The target was a SUI1 homolog from a monocot plant (Liliopsida), a member of the protein family that helps the ribosome select start codons. The site combined a helical face, where hydrophobic side chains lay among charged and polar ones, with an N-terminal stretch carrying phenylalanine, proline and valine.

Target sequence: MSDLDVQVPTAFDPFAEANAEDSGAGAGSKNYVHVRVQQRNGRKSLTTVQGLKKDYSYNKILKDLKKEFCCNGTVVQDPELGQVIQLQGDQRKNVATFLVQAGLAKKESIKIHGF

The binder was a nanobody (VHH), starting from this sequence: ELQLVESGGGLVQAGGSLTVSCAASGFTSTALGEGWSRQAPGKERELVAGINIVGGTYYADTVKGRFTISRDNAKNTLYLQMNSLKPEDTAMYYCARKALIRGSLIAPWYWGQGTQVTVSG

A model of the two together, with the target as the first chain:
């Protein structure tokens, strides 16, 4: 194991406040990130991620998810939902953990569907 | 071997400018977040600036407008441009990087050894 100091001071989270500043885009519903698994007839499952902040680069997030979890994926445009990240396989746990650890969503703002 | 190596510290007069940098090596996972903290003698370490995976930035109120965090992905290097330096900015500056442990969903913060910045005047 590397000898880098892996302990972090208790208050070191540079992105905690950035995740607390939601816009009014959640009017009528909470401003949640939805992580779903879908299973299609004769096909492997897909994981979808919707509801990330609109000003985030979804392609950058997708690139990093594909690299970290060795999976295929794409960003699609949905007429109602806007940009949606699709990943091959059941990536629900991986995505949820990645989003929280990267400061892109709070744990309590992520809804995991399909279990 | 995972390493974070800060450089660019030194002695500078008040009102001056300095860039510190942090070279990362040995990391195979993407940086989930990066930042700078500092510790002055007799004080607790404080967060100075951060940059997340999508380019969002954070600055402490004491440095906002004077310091700029940036990264060069090709060189795997994090920068802190410090302008309009004050004697109160004198501290050891540490870089930090959050990354997944290989084969794991655990992403601790890794710290460098620090580079000293001293502002006189």
């Amino acid at each position: 194991m590397s000898d880098l100091d892996v302990q972090v001071p208790t208050a070191f989270d540079p992105f905690a406040e950035a995740n607390a500043e939601d816009s009014g885009a959640g009017a009528g519903s909470k401003n949640y990130v939805h992580v779903r698994v879908q299973q299609r007839n004769g096909r492997k499952s897909l994981t979808t991620v919707q509801g990330l902040k609109k000003d985030y680069s979804y392609n950058k997030i997708l690139k990093d998810l594909k690299k970290e979890f060795c999976c295929n994926g794409t960003v699609v445009q949905d007429p109602e939902l806007g940009q949606v990240i699709q990943l091959q396989g059941d990536q629900r746990k991986n995505v949820a953990t990645f989003l929280v650890q990267a400061g892109l969503a709070k744990k309590e703002s992520i809804k995991i569907h399909g279990f | 071997e995972l390493q974070l190596v800060e450089s660019g510290g030194g002695l500078v007069q008040a009102g001056g400018s300095l860039t510190v940098s942090c070279a990362a090596s040995g990391f195979t996972s993407t940086a989930l977040g990066e930042g700078w903290s500092r510790q002055a003698p007799g004080k607790e370490r404080e967060l100075v600036a951060g940059i997340n995976i999508v380019g969002g930035t954070y600055y402490a109120d004491t440095v906002k407008g004077r310091f700029t965090i940036s990264r060069d992905n090709a060189k795997n290097t994090l920068y802190l441009q410090m302008n309009s330096l004050k004697p109160e900015d004198t501290a050891m500056y540490y870089c930090a990087r959050k990354a997944l442990i290989r084969g794991s969903l655990i992403a601790p913060w890794y710290w460098g050894q620090g580079t000293q910045v001293t502002v006189s005047g």

All structures and binding effects here, however plausible, are computed predictions rather than measurements. Each trial was compared with the parent sequence, meaning the best design up to that point. Numbering is sequential along each chain and follows no antibody scheme.

## Trial 1: L32W and Y110A

The binder's Leu32, in CDR1, sat against target Phe98, Gln101 and Ala102, while its Tyr110, in CDR3, touched target Val6. The predicted verdict on L32W with Y110A was a loss. The variant had no reliable modelled placement, so its contacts could not be read. Added bulk at one position, lost bulk at the other, or both could have been responsible.

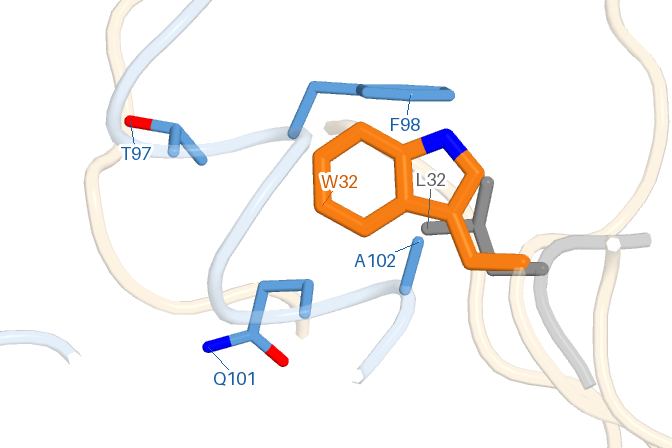
L32W with target Thr97, Phe98, Gln101 and Ala102; in the close-ups the old side chain is gray, the new one orange and the target's residues blue. The close-ups each come from a single predicted structure, whose polar contacts are dashed; the text goes by what most predictions agree on, which may be fewer bonds.

## Trial 2: Y110L

This mutation replaced the binder's aromatic ring beside target Val6 with a branched aliphatic side chain. Under Y110L, binding was predicted to be worse, and the binder's position became uncertain. Leucine is ordinarily a reasonable partner for valine, so hydrophobicity alone was probably not what the tyrosine supplied.

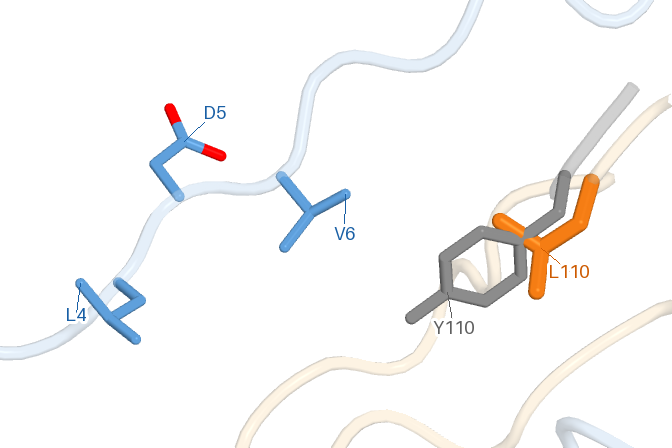
Y110L with target Leu4, Asp5 and Val6.

## Trial 3: W109R

Trp109 in CDR3 lay across target Val8, Phe12 and Pro14. W109R had a roughly neutral influence on modelled binding, and the parent sequence was kept. The binder shifted, with its arginine still touching target Phe12 and forming a salt bridge to target Asp13. The charge pair may have made up for the lost hydrophobic contact.

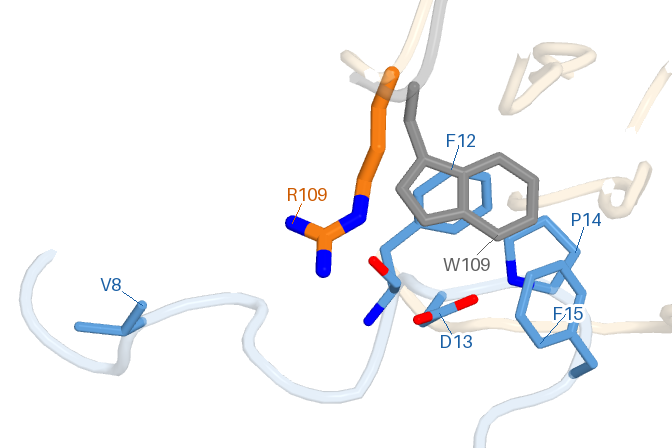
W109R with target Val8, Phe12, Asp13, Pro14 and Phe15.

## Trial 4: Y110I

The binder's Tyr110, the neighbor of target Val6, was changed to isoleucine. The expected effect of Y110I on affinity was detrimental. No dependable complex emerged. As with leucine, an aliphatic group apparently could not stand in for the tyrosine's flat ring or its hydroxyl.

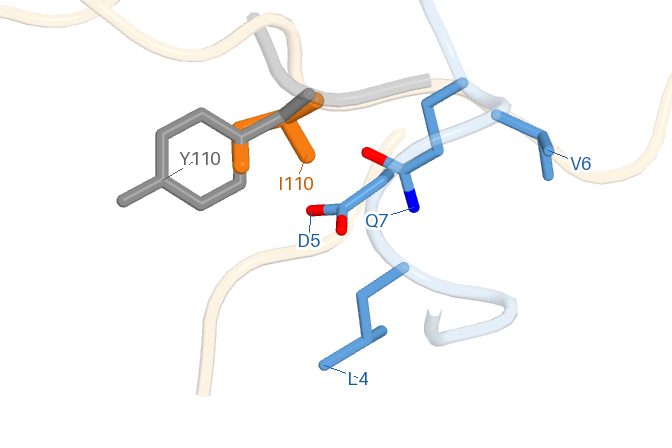
Y110I with target Leu4, Asp5, Val6 and Gln7.

## Trial 5: K98N

Lys98 in CDR3 lay against target Gln101 and hydrogen-bonded to both its side chain and its backbone. K98N came out as a predicted loss. The binding geometry was too uncertain to interpret. Asparagine can also donate hydrogen bonds, but it is shorter and uncharged, and plausibly could not reproduce the lysine's arrangement.

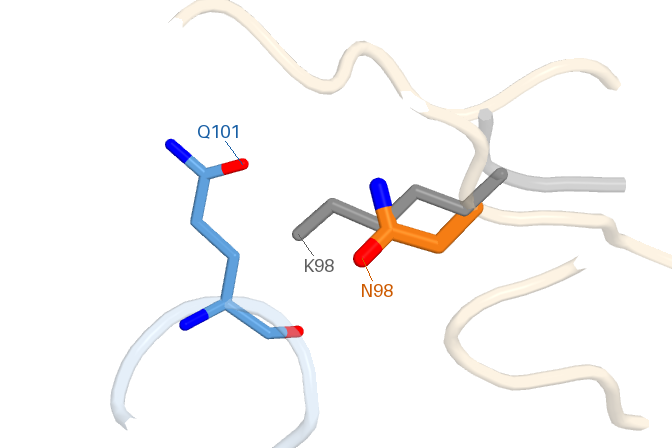
K98N with target Gln101.

## Trial 6: S29Y and Y58L

Ser29 in CDR1 hydrogen-bonded to target Glu68, and Tyr58 in CDR2 rested on target Pro14. Under S29Y and Y58L together, computed binding was worse. The binder could not be placed reliably. Losing either the serine's hydrogen bond or the ring contact with proline might have mattered, but neither mutation was tried alone.

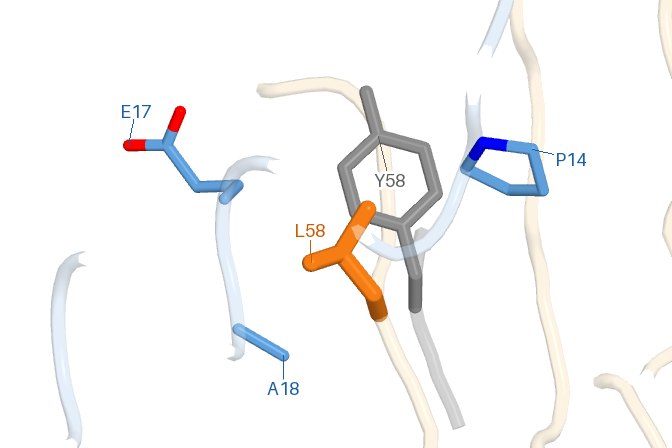
Y58L with target Pro14, Glu17 and Ala18.

## Trial 7: L32W

This time the only residue mutated was the binder's Leu32, which nestled against target Phe98, Gln101 and Ala102. L32W disfavored predicted binding, again leaving no trustworthy view of the complex. The tryptophan was therefore enough to cause a loss without Y110A, probably because its indole was too large for a space that suited leucine.

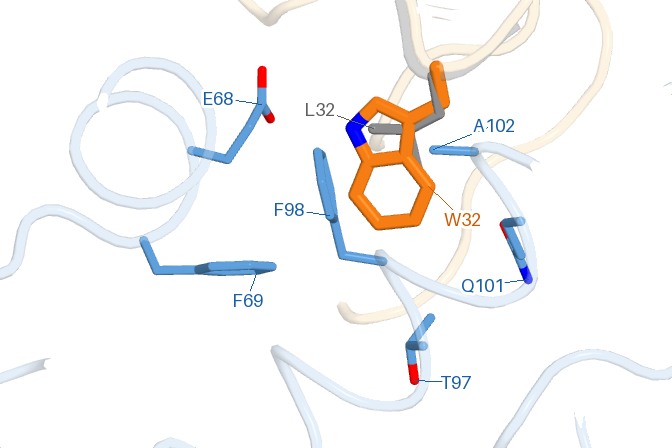
L32W with target Glu68, Phe69, Thr97, Phe98, Gln101 and Ala102.

## Trial 8: G33T and A107G

Gly33 in CDR1 only grazed target Phe15, and Ala107 in CDR3 touched target Gln101. The modelled effect of G33T with A107G on affinity was detrimental, and no well-defined complex resulted. Removing the alanine's methyl could have cost a contact and loosened CDR3, or threonine could have fitted poorly. The trial did not separate these possibilities.

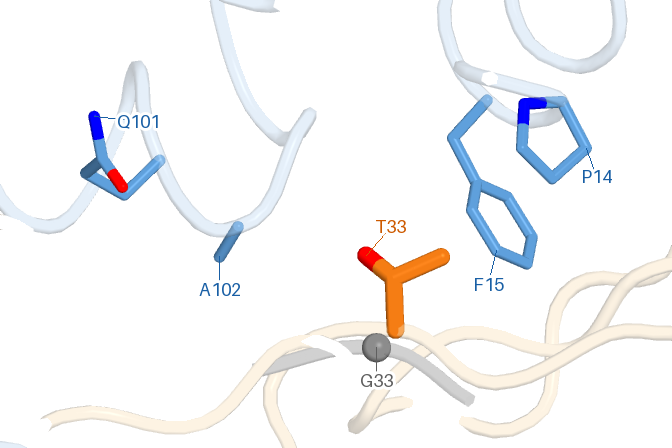
G33T with target Pro14, Phe15, Gln101 and Ala102.

## Trial 9: L100F

Leu100 in CDR3 contacted only target Glu68. The predicted verdict on L100F was a large gain, and the variant became the parent sequence. The phenylalanine kept that contact and also reached target Thr97, Phe98 and Gln101, while the binder's framework Arg45 picked up target Pro9. The broader ring seemed to span a part of the helical face that leucine had left uncovered, and it gave target Phe98 an aromatic partner.

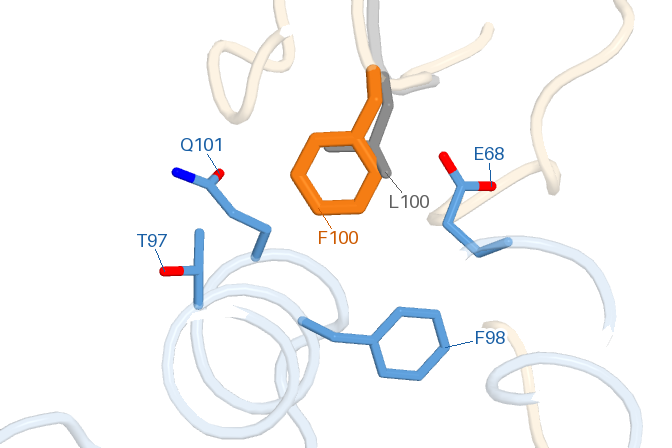
L100F with target Glu68, Thr97, Phe98 and Gln101.

## Trial 10: Y110K

In the new parent sequence, the binder's Tyr110 had no consistent contact with the target. Under Y110K, binding was expected to be worse, so tyrosine stayed.

The lysine found no steady partner either, but the binder moved. Its Ser29 and Lys98 lost hydrogen bonds to target Glu68 and Gln101, respectively, and its Arg45 left target Pro9. In exchange, binder Thr30 and Phe100 gained packing on target Glu68 and Phe69, and the backbone of binder Ile101 bonded to target Gln101. With every replacement tried faring worse, the tyrosine may have acted indirectly, by supporting the shape of CDR3.

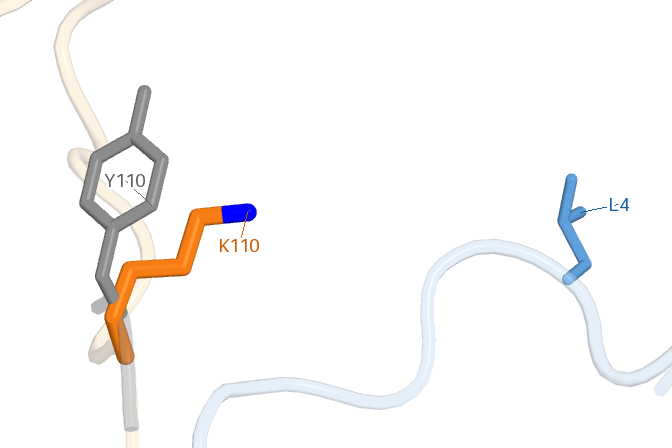
Y110K with target Leu4.

## Trial 11: Y58R

Tyr58 in CDR2 now leaned on target Glu17. Y58R had little influence on predicted binding and was not carried forward. The arginine kept the packing and added a salt bridge to that glutamate, but binder Arg45 and Ala96 lost touch with target Pro9 and Phe12. Those losses, or the cost of stripping water from the charged groups, may have cancelled the benefit.

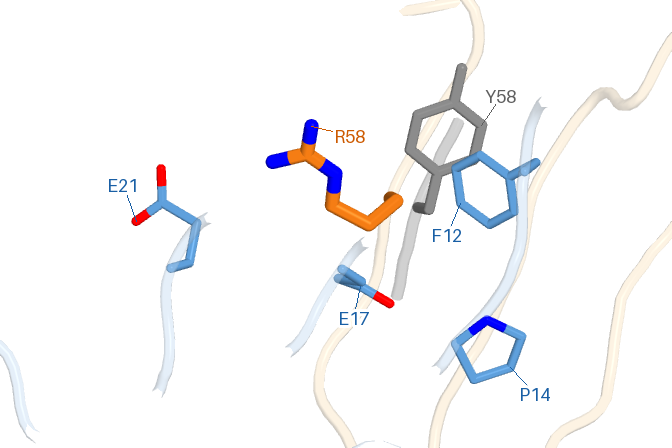
Y58R with target Phe12, Pro14, Glu17 and Glu21.

## Trial 12: T30V

Thr30 in CDR1 touched target Asp64 and hydrogen-bonded through its backbone to target Glu68. The computed effect of T30V on affinity was beneficial, and the mutation joined the parent sequence. Valine preserved both interactions and added contact with target Lys67, although binder Trp111 lost target Pro9. Swapping a hydroxyl for a methyl keeps nearly the same shape, and it likely made a better match for the hydrocarbon portion of the lysine.

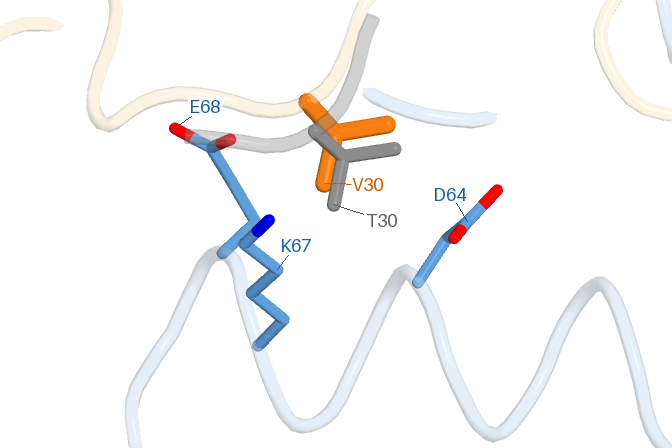
T30V with target Asp64, Lys67 and Glu68.

## Trial 13: L105T

Leu105 in CDR3 fitted against target Phe69, Lys93 and Thr97. L105T was a loss in the predictions and was dropped. Of those partners, the new side chain retained only Thr97. Being shorter and more polar, it probably could not cover the patch formed by the target's aromatic ring and lysine stalk.

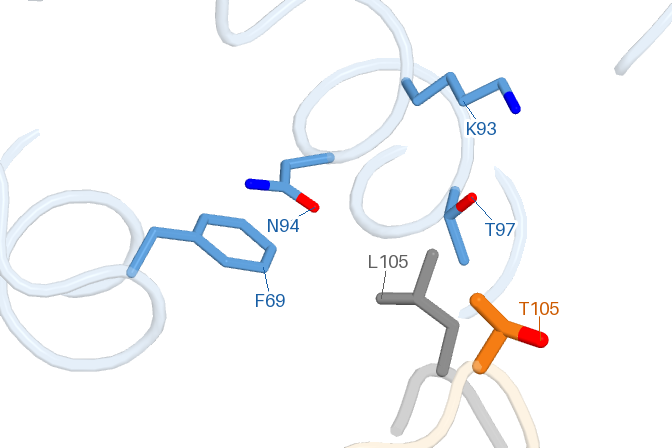
L105T with target Phe69, Lys93, Asn94 and Thr97.

## Trial 14: N52Y

Asn52 in CDR2 sat against target Phe15. Under N52Y, modelled binding was far worse. The tyrosine still touched that phenylalanine, but the binder was displaced. Its Tyr58 and Ala96 lost target Pro14 and Phe12, and its Lys98 lost the bond to the backbone of target Gln101. New contacts from binder Ile53 to target Asp64 and binder Trp111 to target Pro14 did not compensate. The ring probably needed more room than this position offered.

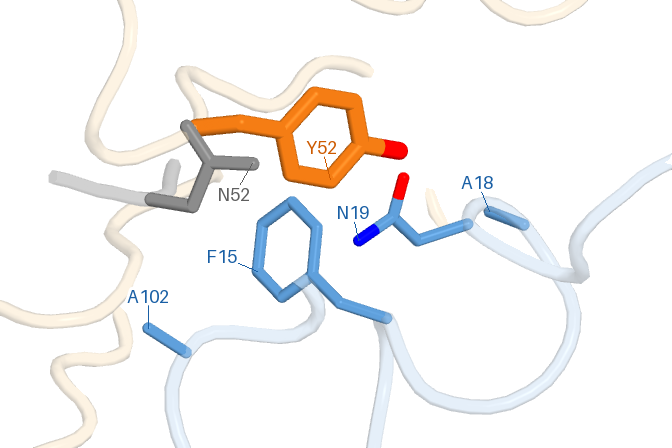
N52Y with target Phe15, Ala18, Asn19 and Ala102.

## Trial 15: V54W

Val54 in CDR2 met a hydrophobic cluster of target Tyr56, Ile61 and Leu104. V54W strongly disfavored predicted binding. The tryptophan lost Ile61 while keeping the rest of the cluster, and neighboring binder Ile53 gained a backbone hydrogen bond to target Lys60 and contact with target Ala102. The likely reading was that compact valine could settle into the cluster, whereas the indole could only lie over it.

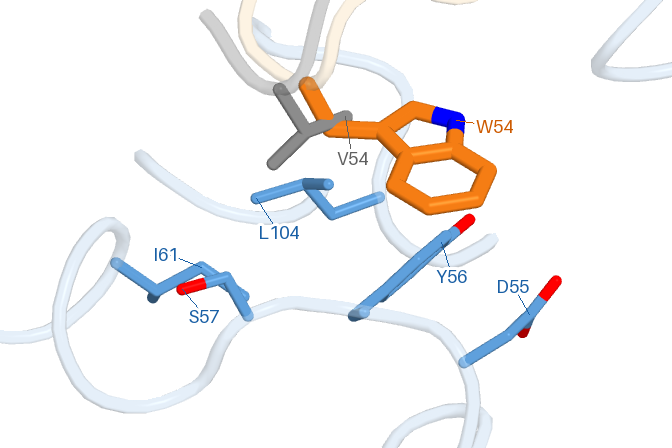
V54W with target Tyr56, Ser57, Ile61 and Leu104.

## Trial 16: L105D

This mutation put a negative charge where the binder's Leu105 touched target Phe69, Lys93 and Thr97. The expected effect of L105D on affinity was detrimental. Aspartate merely brushed the lysine and threonine, with no salt bridge. Elsewhere, binder Ile53 gained target Asp64 and binder Ala96 lost target Phe12. Together with L105T, this suggested that the patch rewarded nonpolar reach, despite its positive charge.

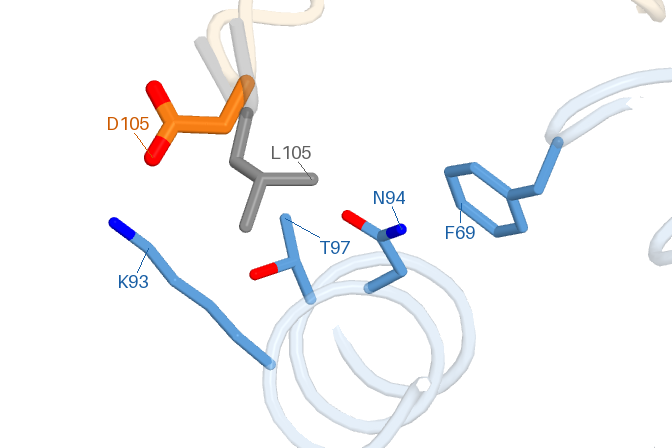
L105D with target Phe69, Lys93, Asn94 and Thr97.

## Trial 17: G33I and P108R

Neither Gly33 in CDR1 nor Pro108 in CDR3 made a persistent target contact in the parent sequence. The computed verdict on G33I with P108R was a gain, and both were carried forward.

The isoleucine touched target Pro14, Phe15 and Ala102, bridging the N-terminal stretch and the helical face, while the arginine found no regular partner. Binder Ile53 also gained target Ile61 and Asp64, and binder Leu105 gained target Asn94. Filling a gap with isoleucine was a plausible explanation, but neither mutation was isolated, and replacing proline could have changed how CDR3 sat.

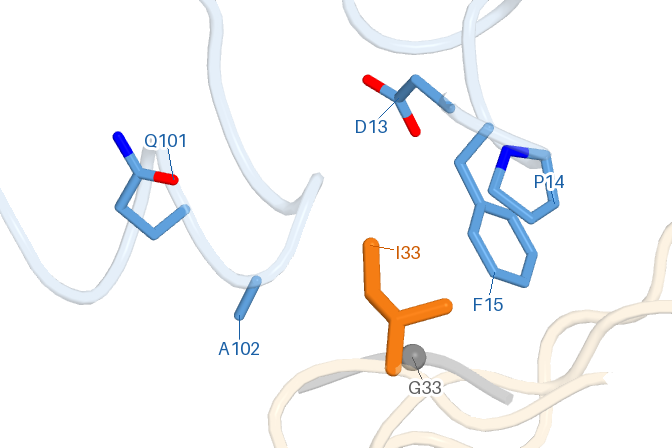
G33I with target Pro14, Phe15, Gln101 and Ala102.

## Trial 18: K98Y

The binder's Lys98 still held target Gln101 by both side chain and backbone. Under K98Y, predicted binding was worse, and lysine was kept. Tyrosine retained the packing and the side-chain hydrogen bond but lost the bond to the backbone. The binder also shifted, separating its Ile33 from target Ala102 and its Ala107 from target Gln101, and breaking its Trp109 hydrogen bond to the backbone of target Phe12. Taken with K98N, this suggested that lysine's flexible reach and charged tip were hard to replace.

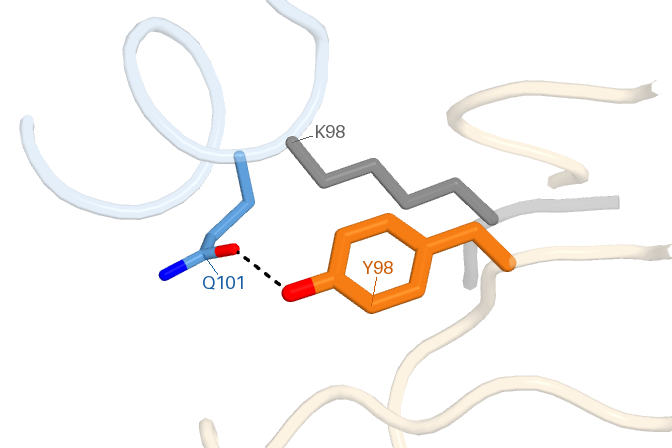
K98Y with target Gln101.

## The best design

The best design carried T30V, G33I, L100F and P108R. Its predicted binding was far better than that of the starting sequence, and its interface was modelled with confidence.

Final sequence: ELQLVESGGGLVQAGGSLTVSCAASGFTSVALIEGWSRQAPGKERELVAGINIVGGTYYADTVKGRFTISRDNAKNTLYLQMNSLKPEDTAMYYCARKAFIRGSLIARWYWGQGTQVTVSG

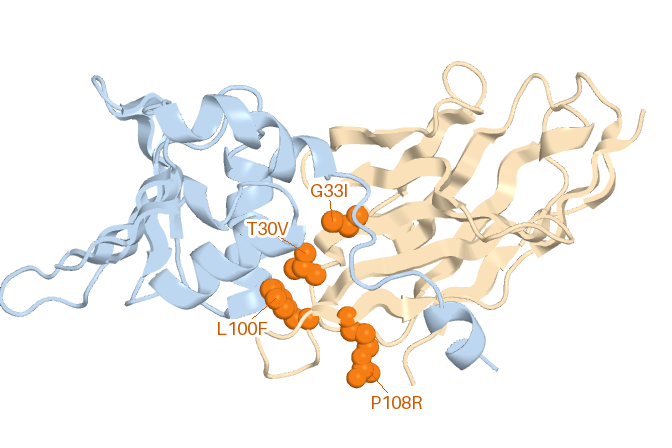
The whole final complex, with the target in pale blue, the binder in pale orange and the side chains that differ from the start as orange spheres.

## What this target wants from a binder

The predictions favored closely fitted hydrophobic coverage of the helical face. That meant an aromatic ring at binder position 100 and leucine at 32, both against target Phe98 and Gln101, and leucine at 105 over target Phe69 and Lys93. Compact nonpolar residues completed the surface, with binder Val30 beside target Lys67, and binder Ile53 and Val54 on target Ile61 and Leu104. The favored polar anchor was binder Lys98, bonded to the side chain and backbone of target Gln101.

On the N-terminal stretch, target Phe12, Pro14 and Phe15 were covered by the binder's Ile33, Asn52, Tyr58 and Trp109, together with its framework Leu47 and Trp111. Ile33 was only assessed alongside Arg108. The predictions also favored keeping binder Tyr110, even without a steady contact.

The changes to avoid, as modelled, were large aromatics at binder positions 32, 52 and 54, short polar or acidic residues at 105, and replacement of Lys98 or Tyr110. Arginine at 58 or 109 formed a salt bridge and was tolerated, but brought no predicted advantage over the aromatic residue it replaced.